# Tuning a nanobody against a Chitinophaga FHA domain

The starting design was a 116-residue nanobody modelled against the strands and neighbouring loops of an FHA domain-containing protein from Chitinophaga.

Target sequence: MEKIATPIGIRLTNKVTNRYFELKFFNAAHFGREKMGKSIFNDNSISRNHCMIKLIKDDYWVVDVGSTYGTFVEVDGEDIACTSLVQLQNGGTLKLATIPFLVEYIY

Starting nanobody: QVQLQESGGGLVQAGGSLRLSCVASGRISNISFTVWFRQAPGKERKFVAAIDDEFIVYAESVKGRFTISRDNAKNTVHLQMNSLKPEDTAVYYCHSADDDSGDEYWGKGTQVTVSS

Structure prediction before any mutation:
Amino acid sequence: MEKIATPIGIRLTNKVTNRYFELKFFNAAHFGREKMGKSIFNDNSISRNHCMIKLIKDDYWVVDVGSTYGTFVEVDGEDIACTSLVQLQNGGTLKLATIPFLVEYIY
Amino acid sequence: QVQLQESGGGLVQAGGSLRLSCVASGRISNISFTVWFRQAPGKERKFVAAIDDEFIVYAESVKGRFTISRDNAKNTVHLQMNSLKPEDTAVYYCHSADDDSGDEYWGKGTQVTVSS
Repeated sequence: MEKIATPIGIRLTNKVTNRYFELKFFNAAHFGREKMGKSIFNDNSISRNHCMIKLIKDDYWVVDVGSTYGTFVEVDGEDIACTSLVQLQNGGTLKLATIPFLVEYIY
Repeated sequence: QVQLQESGGGLVQAGGSLRLSCVASGRISNISFTVWFRQAPGKERKFVAAIDDEFIVYAESVKGRFTISRDNAKNTVHLQMNSLKPEDTAVYYCHSADDDSGDEYWGKGTQVTVSS
């Protein structure tokens, strides 16, 4: 039986450039070209205030906060638009516009 | 079981104001954040504003016109909507989740109609 710890942060790796950003936070953080992780979000298709990631119980959830081109999570080979809170998966893919990021939980 | 209920919608002329409320009822657990969404007919649901203990966030299209606030004594979140425009016409939903259990809650929505 696998024990699930509560994460203390998230690592996002741009799957095209392999650049990454780590942020430790306990509740919620904003992401976008002028928010957390801007060193890997410097593409013009990514909005200045693009999405919010929130810790709920032991998992991170994402919601789009009015981005121009959308926020998506890949689940079972399908892109799910984050027009509501959508659960991120440790080891899963988050897309800001068309830019894919590997999601890793920090423990 | 927690239930969310929106109120305060209605018909208003452009430039007017409305104040929406989202009341949490039932067995209250650890709800620290609330999100407002809106959905116009035939359109995708869109983010409007969110509030939690550390952050307040607005969609760019409503920034400066809408204000979200929380009244913890009444387990209520408000959305004050000023300078309303016809493009703000939509059903407005509040959404939250329990921080401890992960259970999600949605309200049934309240209609806002802004006439030109």

All structures and binding outcomes here came from computation rather than measurement. Residues are numbered sequentially along each chain, not by an antibody scheme.

In CDR1, Ser32 hydrogen-bonded to target Lys54, while Phe33 lay against target Lys54, Ile56 and Leu85. CDR2 met target Asn27, Ala28, His30 and Val65. In CDR3, His95 and Ala97 touched target Leu85 and Ile56, and Asp99 made a salt bridge to target Lys54 and a backbone hydrogen bond with target Lys57. The framework took part too, with Phe37, Phe47 and Trp106 covering target Val63, Val65, Thr83 and Ser84.

## Step 1: D100P

With D100P in CDR3, predicted binding was far weaker than for the starting design. Asp100 had only grazed target Lys57, and the variant could not be placed reliably. Proline may have distorted the backbone beside the binder's Asp99.

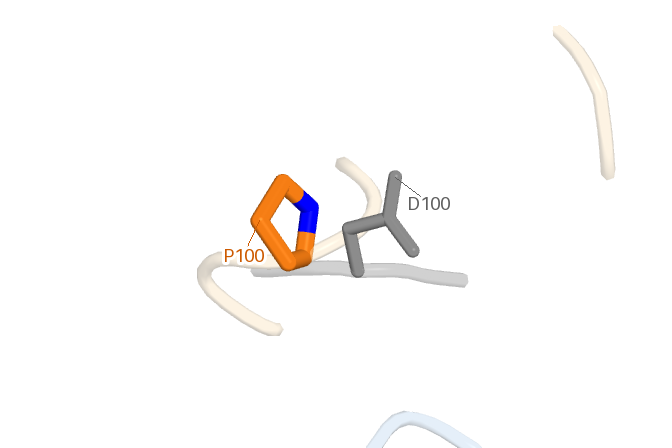
D100P, with the old side chain gray and the new one orange; target residues, blue in close-ups, are too distant to appear here. Throughout, dashed lines are the polar contacts of just the one model drawn; a bond that most other predictions lack is treated as absent in the text.

## Step 2: G102L

G102L, also in CDR3, scored below the starting design, which remained the running best. Gly102 had lightly brushed target Ile56 and Lys57. The leucine variant's placement was uncertain, so its contacts offered no explanation.

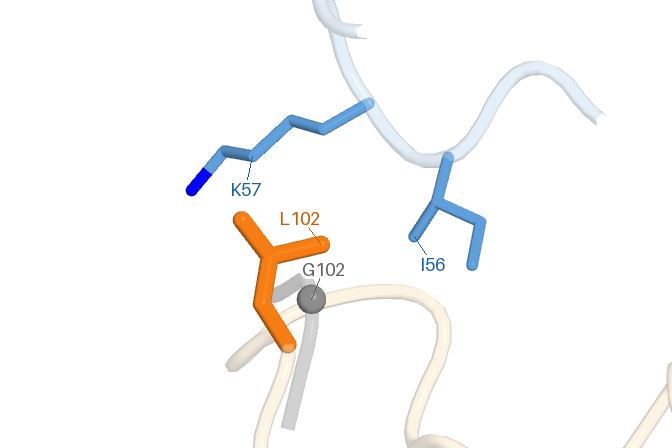
G102L beside target Ile56 and Lys57.

## Step 3: E104Q

The CDR3 substitution E104Q was predicted to strengthen binding greatly, and it was carried forward. Glu104 had hardly reached target Trp61, whereas Gln104 settled against it. Framework Phe47 also gained contact with target Val63. A neutral amide is probably easier to bury beside an aromatic ring than a charged carboxylate.

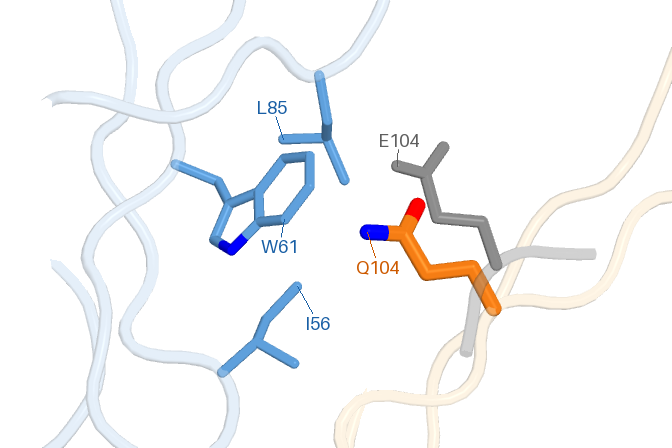
E104Q with target Ile56, Trp61 and Leu85.

## Step 4: F55L

With F55L in CDR2, the nanobody was predicted to bind more tightly and became the running best. Phe55 had touched target Ala28 and Met52, and leucine kept only Ala28. Nearby, however, binder Asp52 gained contact with target Lys54, and binder Asp53 hydrogen-bonded to target Asn27. The smaller side chain may have let the loop sit closer.

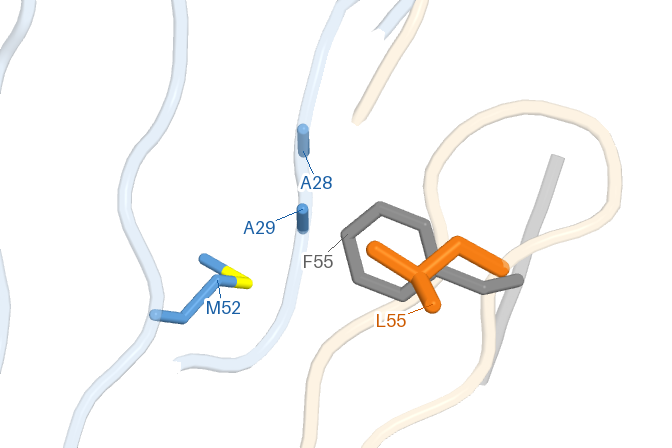
F55L near target Ala28, Ala29 and Met52.

## Step 5: F33L

F33L in CDR1 left predicted binding about the same, so the running best stood. Leucine retained target Lys54 and Leu85 while trading Ile56 for Met52. The framework gained contacts with target Thr83 and Asp64, but the binder lost others with Ser84, Val63 and Ile56. These shifts plausibly cancelled out.

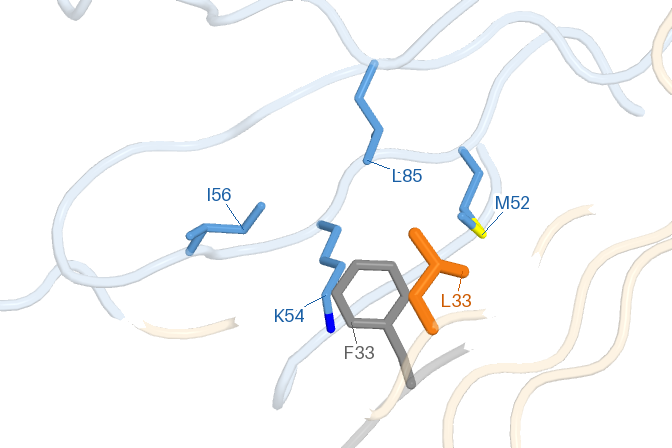
F33L among target Met52, Lys54, Ile56 and Leu85.

## Step 6: G102Y

G102Y was predicted to weaken binding and was dropped. Unlike glycine, tyrosine rested against target Lys57 and Asp59 and hydrogen-bonded to the latter. Meanwhile, binder Asp53 lost its bond to target Asn27. The added local contact apparently did not make up for costs elsewhere.

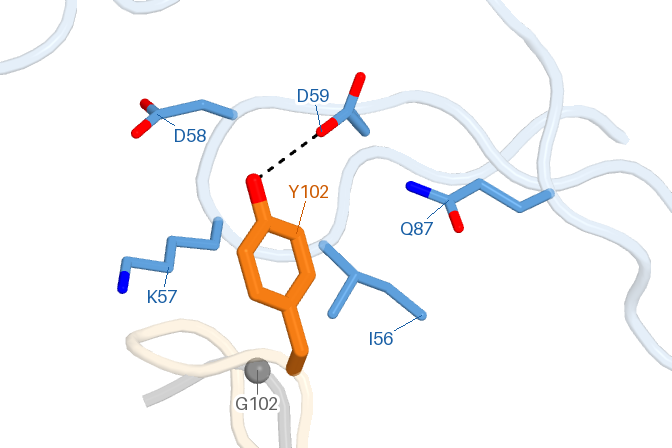
G102Y with target Ile56, Lys57, Asp58, Asp59 and Gln87.

## Step 7: S32T/F33L

The CDR1 pair S32T/F33L scored above the running best, and both substitutions were kept. Thr32 preserved serine's hydrogen bond to target Lys54. Leu33 also touched that lysine but gave up phenylalanine's contacts with target Ile56 and Leu85. Since F33L alone had been neutral on the same background, threonine probably supplied the gain, by itself or together with leucine, although the contacts did not show how.

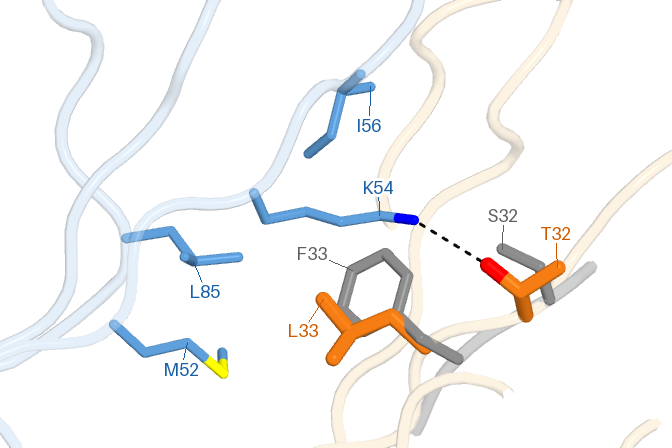
S32T/F33L facing target Met52, Lys54, Ile56 and Leu85.

## Step 8: G102E

Predicted binding was weaker with G102E, which was set aside. Glutamate reached farther than glycine, lying against target Ile56 and Trp61, but brought its negative charge near target Asp59. Contacts also shifted elsewhere, with binder His95 losing target Leu85. Repulsion may have contributed, though it could not explain why uncharged replacements had also fared poorly.

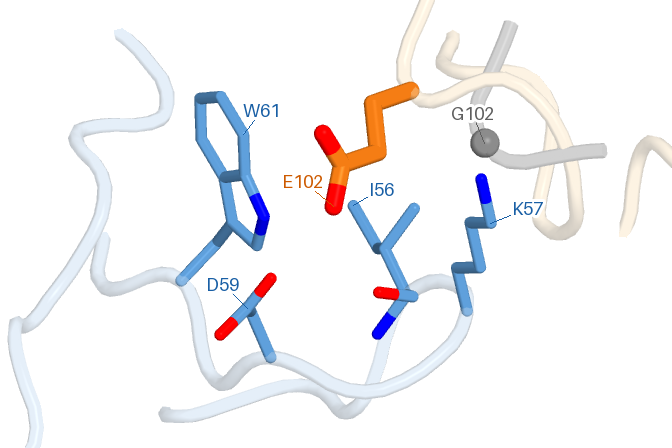
G102E near target Ile56, Lys57, Asp59 and Trp61.

## Step 9: D52Y

D52Y in CDR2 scored far below the running best. Asp52 had touched target Ala28 and formed a salt bridge with target Lys54. Tyrosine contacted both, plus target Asn27, but could not pair with the lysine's charge. That suggested charge mattered more here than added surface.

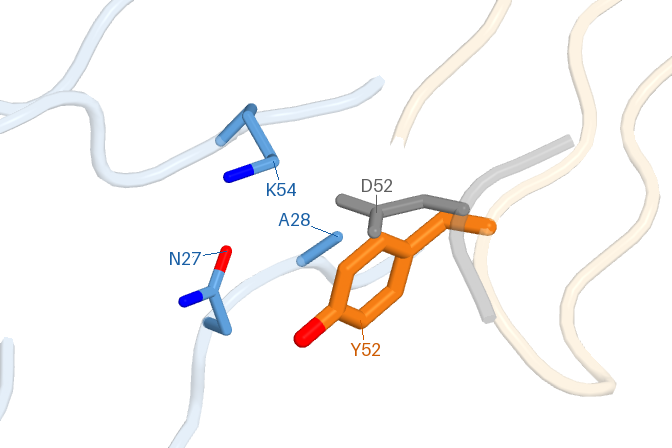
D52Y with target Asn27, Ala28 and Lys54.

## Step 10: A59Y/S101W

Combining A59Y in CDR2 with S101W in CDR3 gave a design predicted to bind more weakly, and neither was kept. Ala59 had skimmed target Val65, while tyrosine leaned on target Gly66. Trp101, like serine, scarcely met target Lys57. The extra bulk added little contact, and the loss could not be assigned to either substitution.

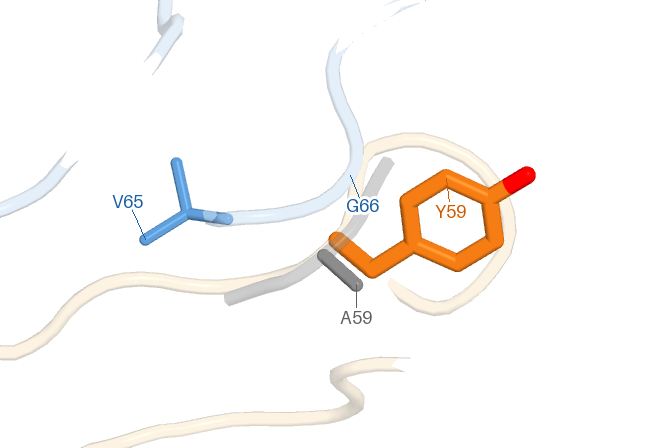
A59Y beside target Val65 and Gly66.

## Step 11: G102D

G102D was predicted to weaken binding sharply, so glycine stayed. Aspartate exchanged faint contacts with target Ile56 and Lys57 for an equally faint one with target Trp61. With aliphatic, aromatic and acidic replacements all scoring lower, CDR3 may depend on glycine's small size or backbone freedom here.

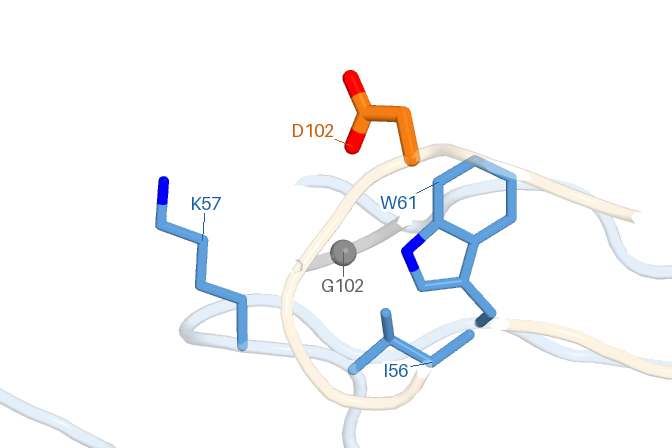
G102D near target Ile56, Lys57 and Trp61.

## Step 12: D53G/Y58N

Predicted binding was stronger with D53G/Y58N in CDR2, and this became the running best. Asp53 had hydrogen-bonded to target Asn27, and Tyr58 had just reached target Val65. Neither replacement held a lasting contact with the target, so the contacts did not explain the gain, and neither substitution was tested alone.

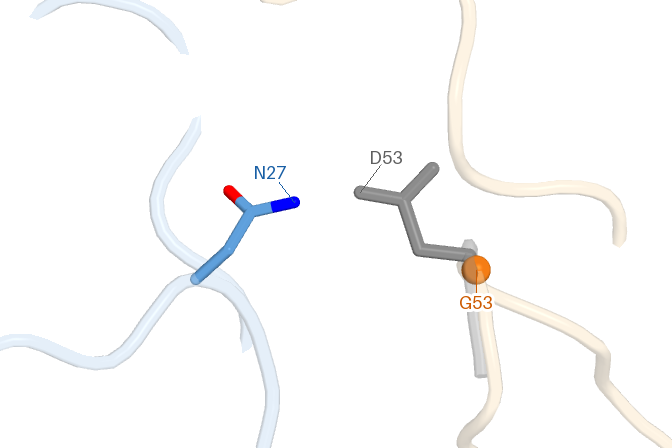
D53G next to target Asn27.

## Step 13: L55F/S101W

L55F/S101W scored below the running best. The binder's Leu55 had rested on target Ala28 and Ala29, and phenylalanine extended this to target His30 and Met52. Position 101 remained at the fringe of target Lys57. The result agreed with the earlier preference for leucine, though tryptophan could have shared the blame.

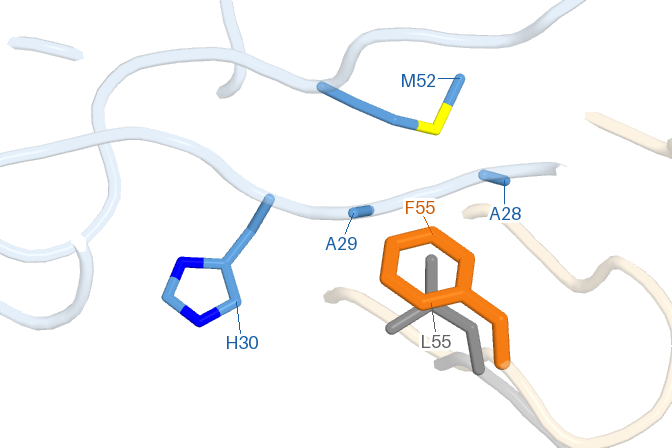
L55F against target Ala28, Ala29, His30 and Met52.

## Step 14: V57S

The CDR2 variant V57S was predicted to bind more weakly and was discarded. Valine had nestled against target His30 and Val65, whereas serine hydrogen-bonded to the histidine while still touching Val65. Despite gains at target Thr83 and Leu85, binder Phe47 and Ala50 lost contact with target Val63 and Met52, respectively. This spot seemed better served by a nonpolar side chain.

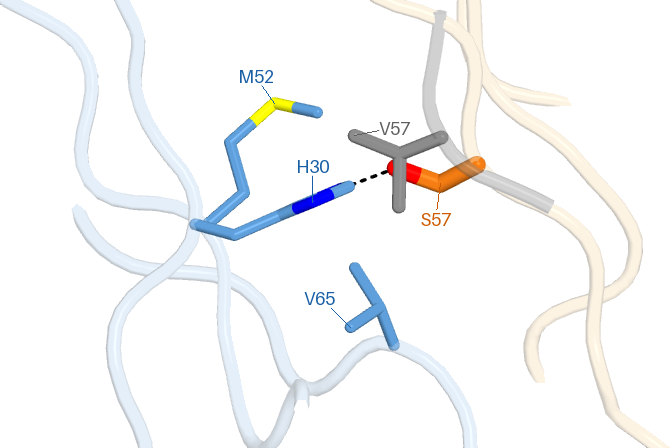
V57S with target His30, Met52 and Val65.

## Step 15: D99H

D99H in CDR3 was predicted to weaken binding, leaving the running best unchanged. Histidine kept the backbone bond with target Lys57, and it touched target Leu55 and hydrogen-bonded to its backbone. However, the salt bridge to target Lys54 disappeared, which probably outweighed those additions.

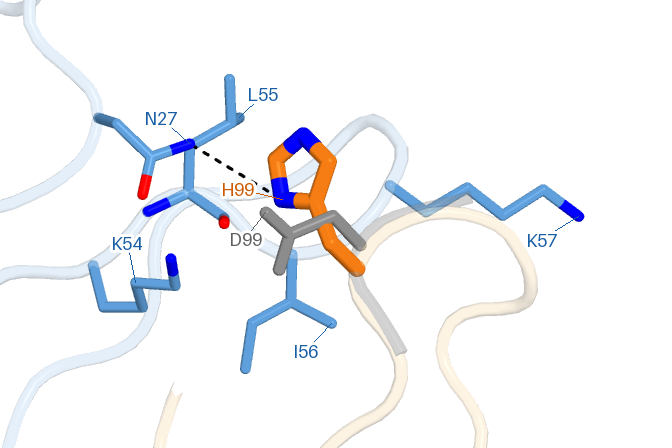
D99H among target Asn27, Lys54, Leu55, Ile56 and Lys57.

## Step 16: D52I/L55F

The CDR2 pair D52I/L55F scored below the running best. Ile52 lay against target Ala28, Met52 and Lys54, but lacked aspartate's salt bridge to that lysine and its hydrogen bond to target Asn27. Phe55 again spread onto target His30 and Met52, and binder Thr32 lost its bond to target Lys54. Poorer pairing with the lysine was a plausible cause, although the two substitutions were not separated.

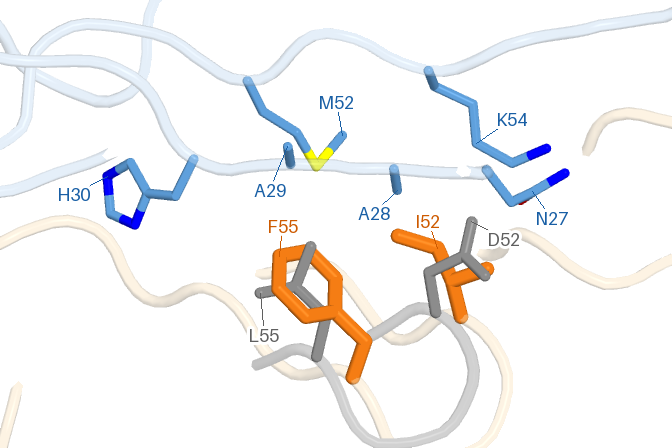
D52I/L55F with target Asn27, Ala28, Ala29, His30, Met52 and Lys54.

## The resulting design: S32T/F33L/D53G/F55L/Y58N/E104Q

The overall best was the design from step 12. It was predicted to bind far more tightly than the start, and its interface was modelled with confidence.

Final nanobody: QVQLQESGGGLVQAGGSLRLSCVASGRISNITLTVWFRQAPGKERKFVAAIDGELIVNAESVKGRFTISRDNAKNTVHLQMNSLKPEDTAVYYCHSADDDSGDQYWGKGTQVTVSS

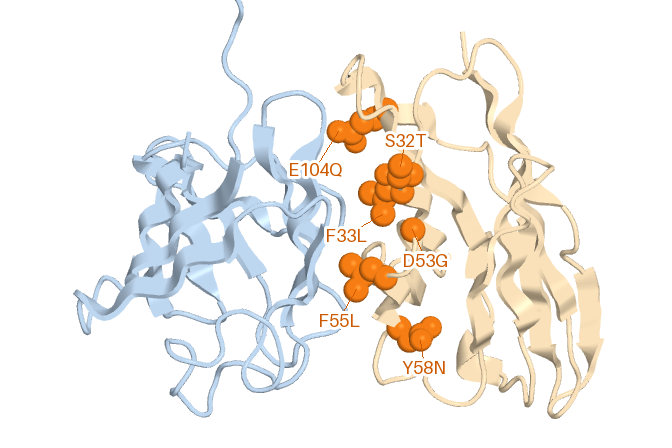
The whole final complex, with the target pale blue, the binder pale orange and side chains that differ from the start as orange spheres.

## What this target wants from a binder

The predictions favored surrounding target Lys54 with polar partners: aspartates at binder positions 52 and 99 for salt bridges, and a hydroxyl at 32, best supplied by threonine alongside Leu33. In the final model, Thr32 and Asp52 also hydrogen-bonded to target Asn27. Against target Trp61, neutral glutamine at binder position 104 was strongly preferred to glutamate.

Modest nonpolar side chains suited the neighbouring surface, with the binder's Leu55 on target Ala28 and Ala29, and its Val57 on target His30 and Val65. Framework Phe37, Phe47 and Trp106 covered target Val63, Val65 and Ser84, though they were never varied.

On the binder, the predictions argued against proline at 100, replacing Gly102, removing either salt-bridging aspartate, serine at 57 and phenylalanine at 55. Tryptophan at 101 appeared only in lower-scoring pairs. More contact alone was a poor guide, since several larger side chains touched more of the target while predicted binding weakened.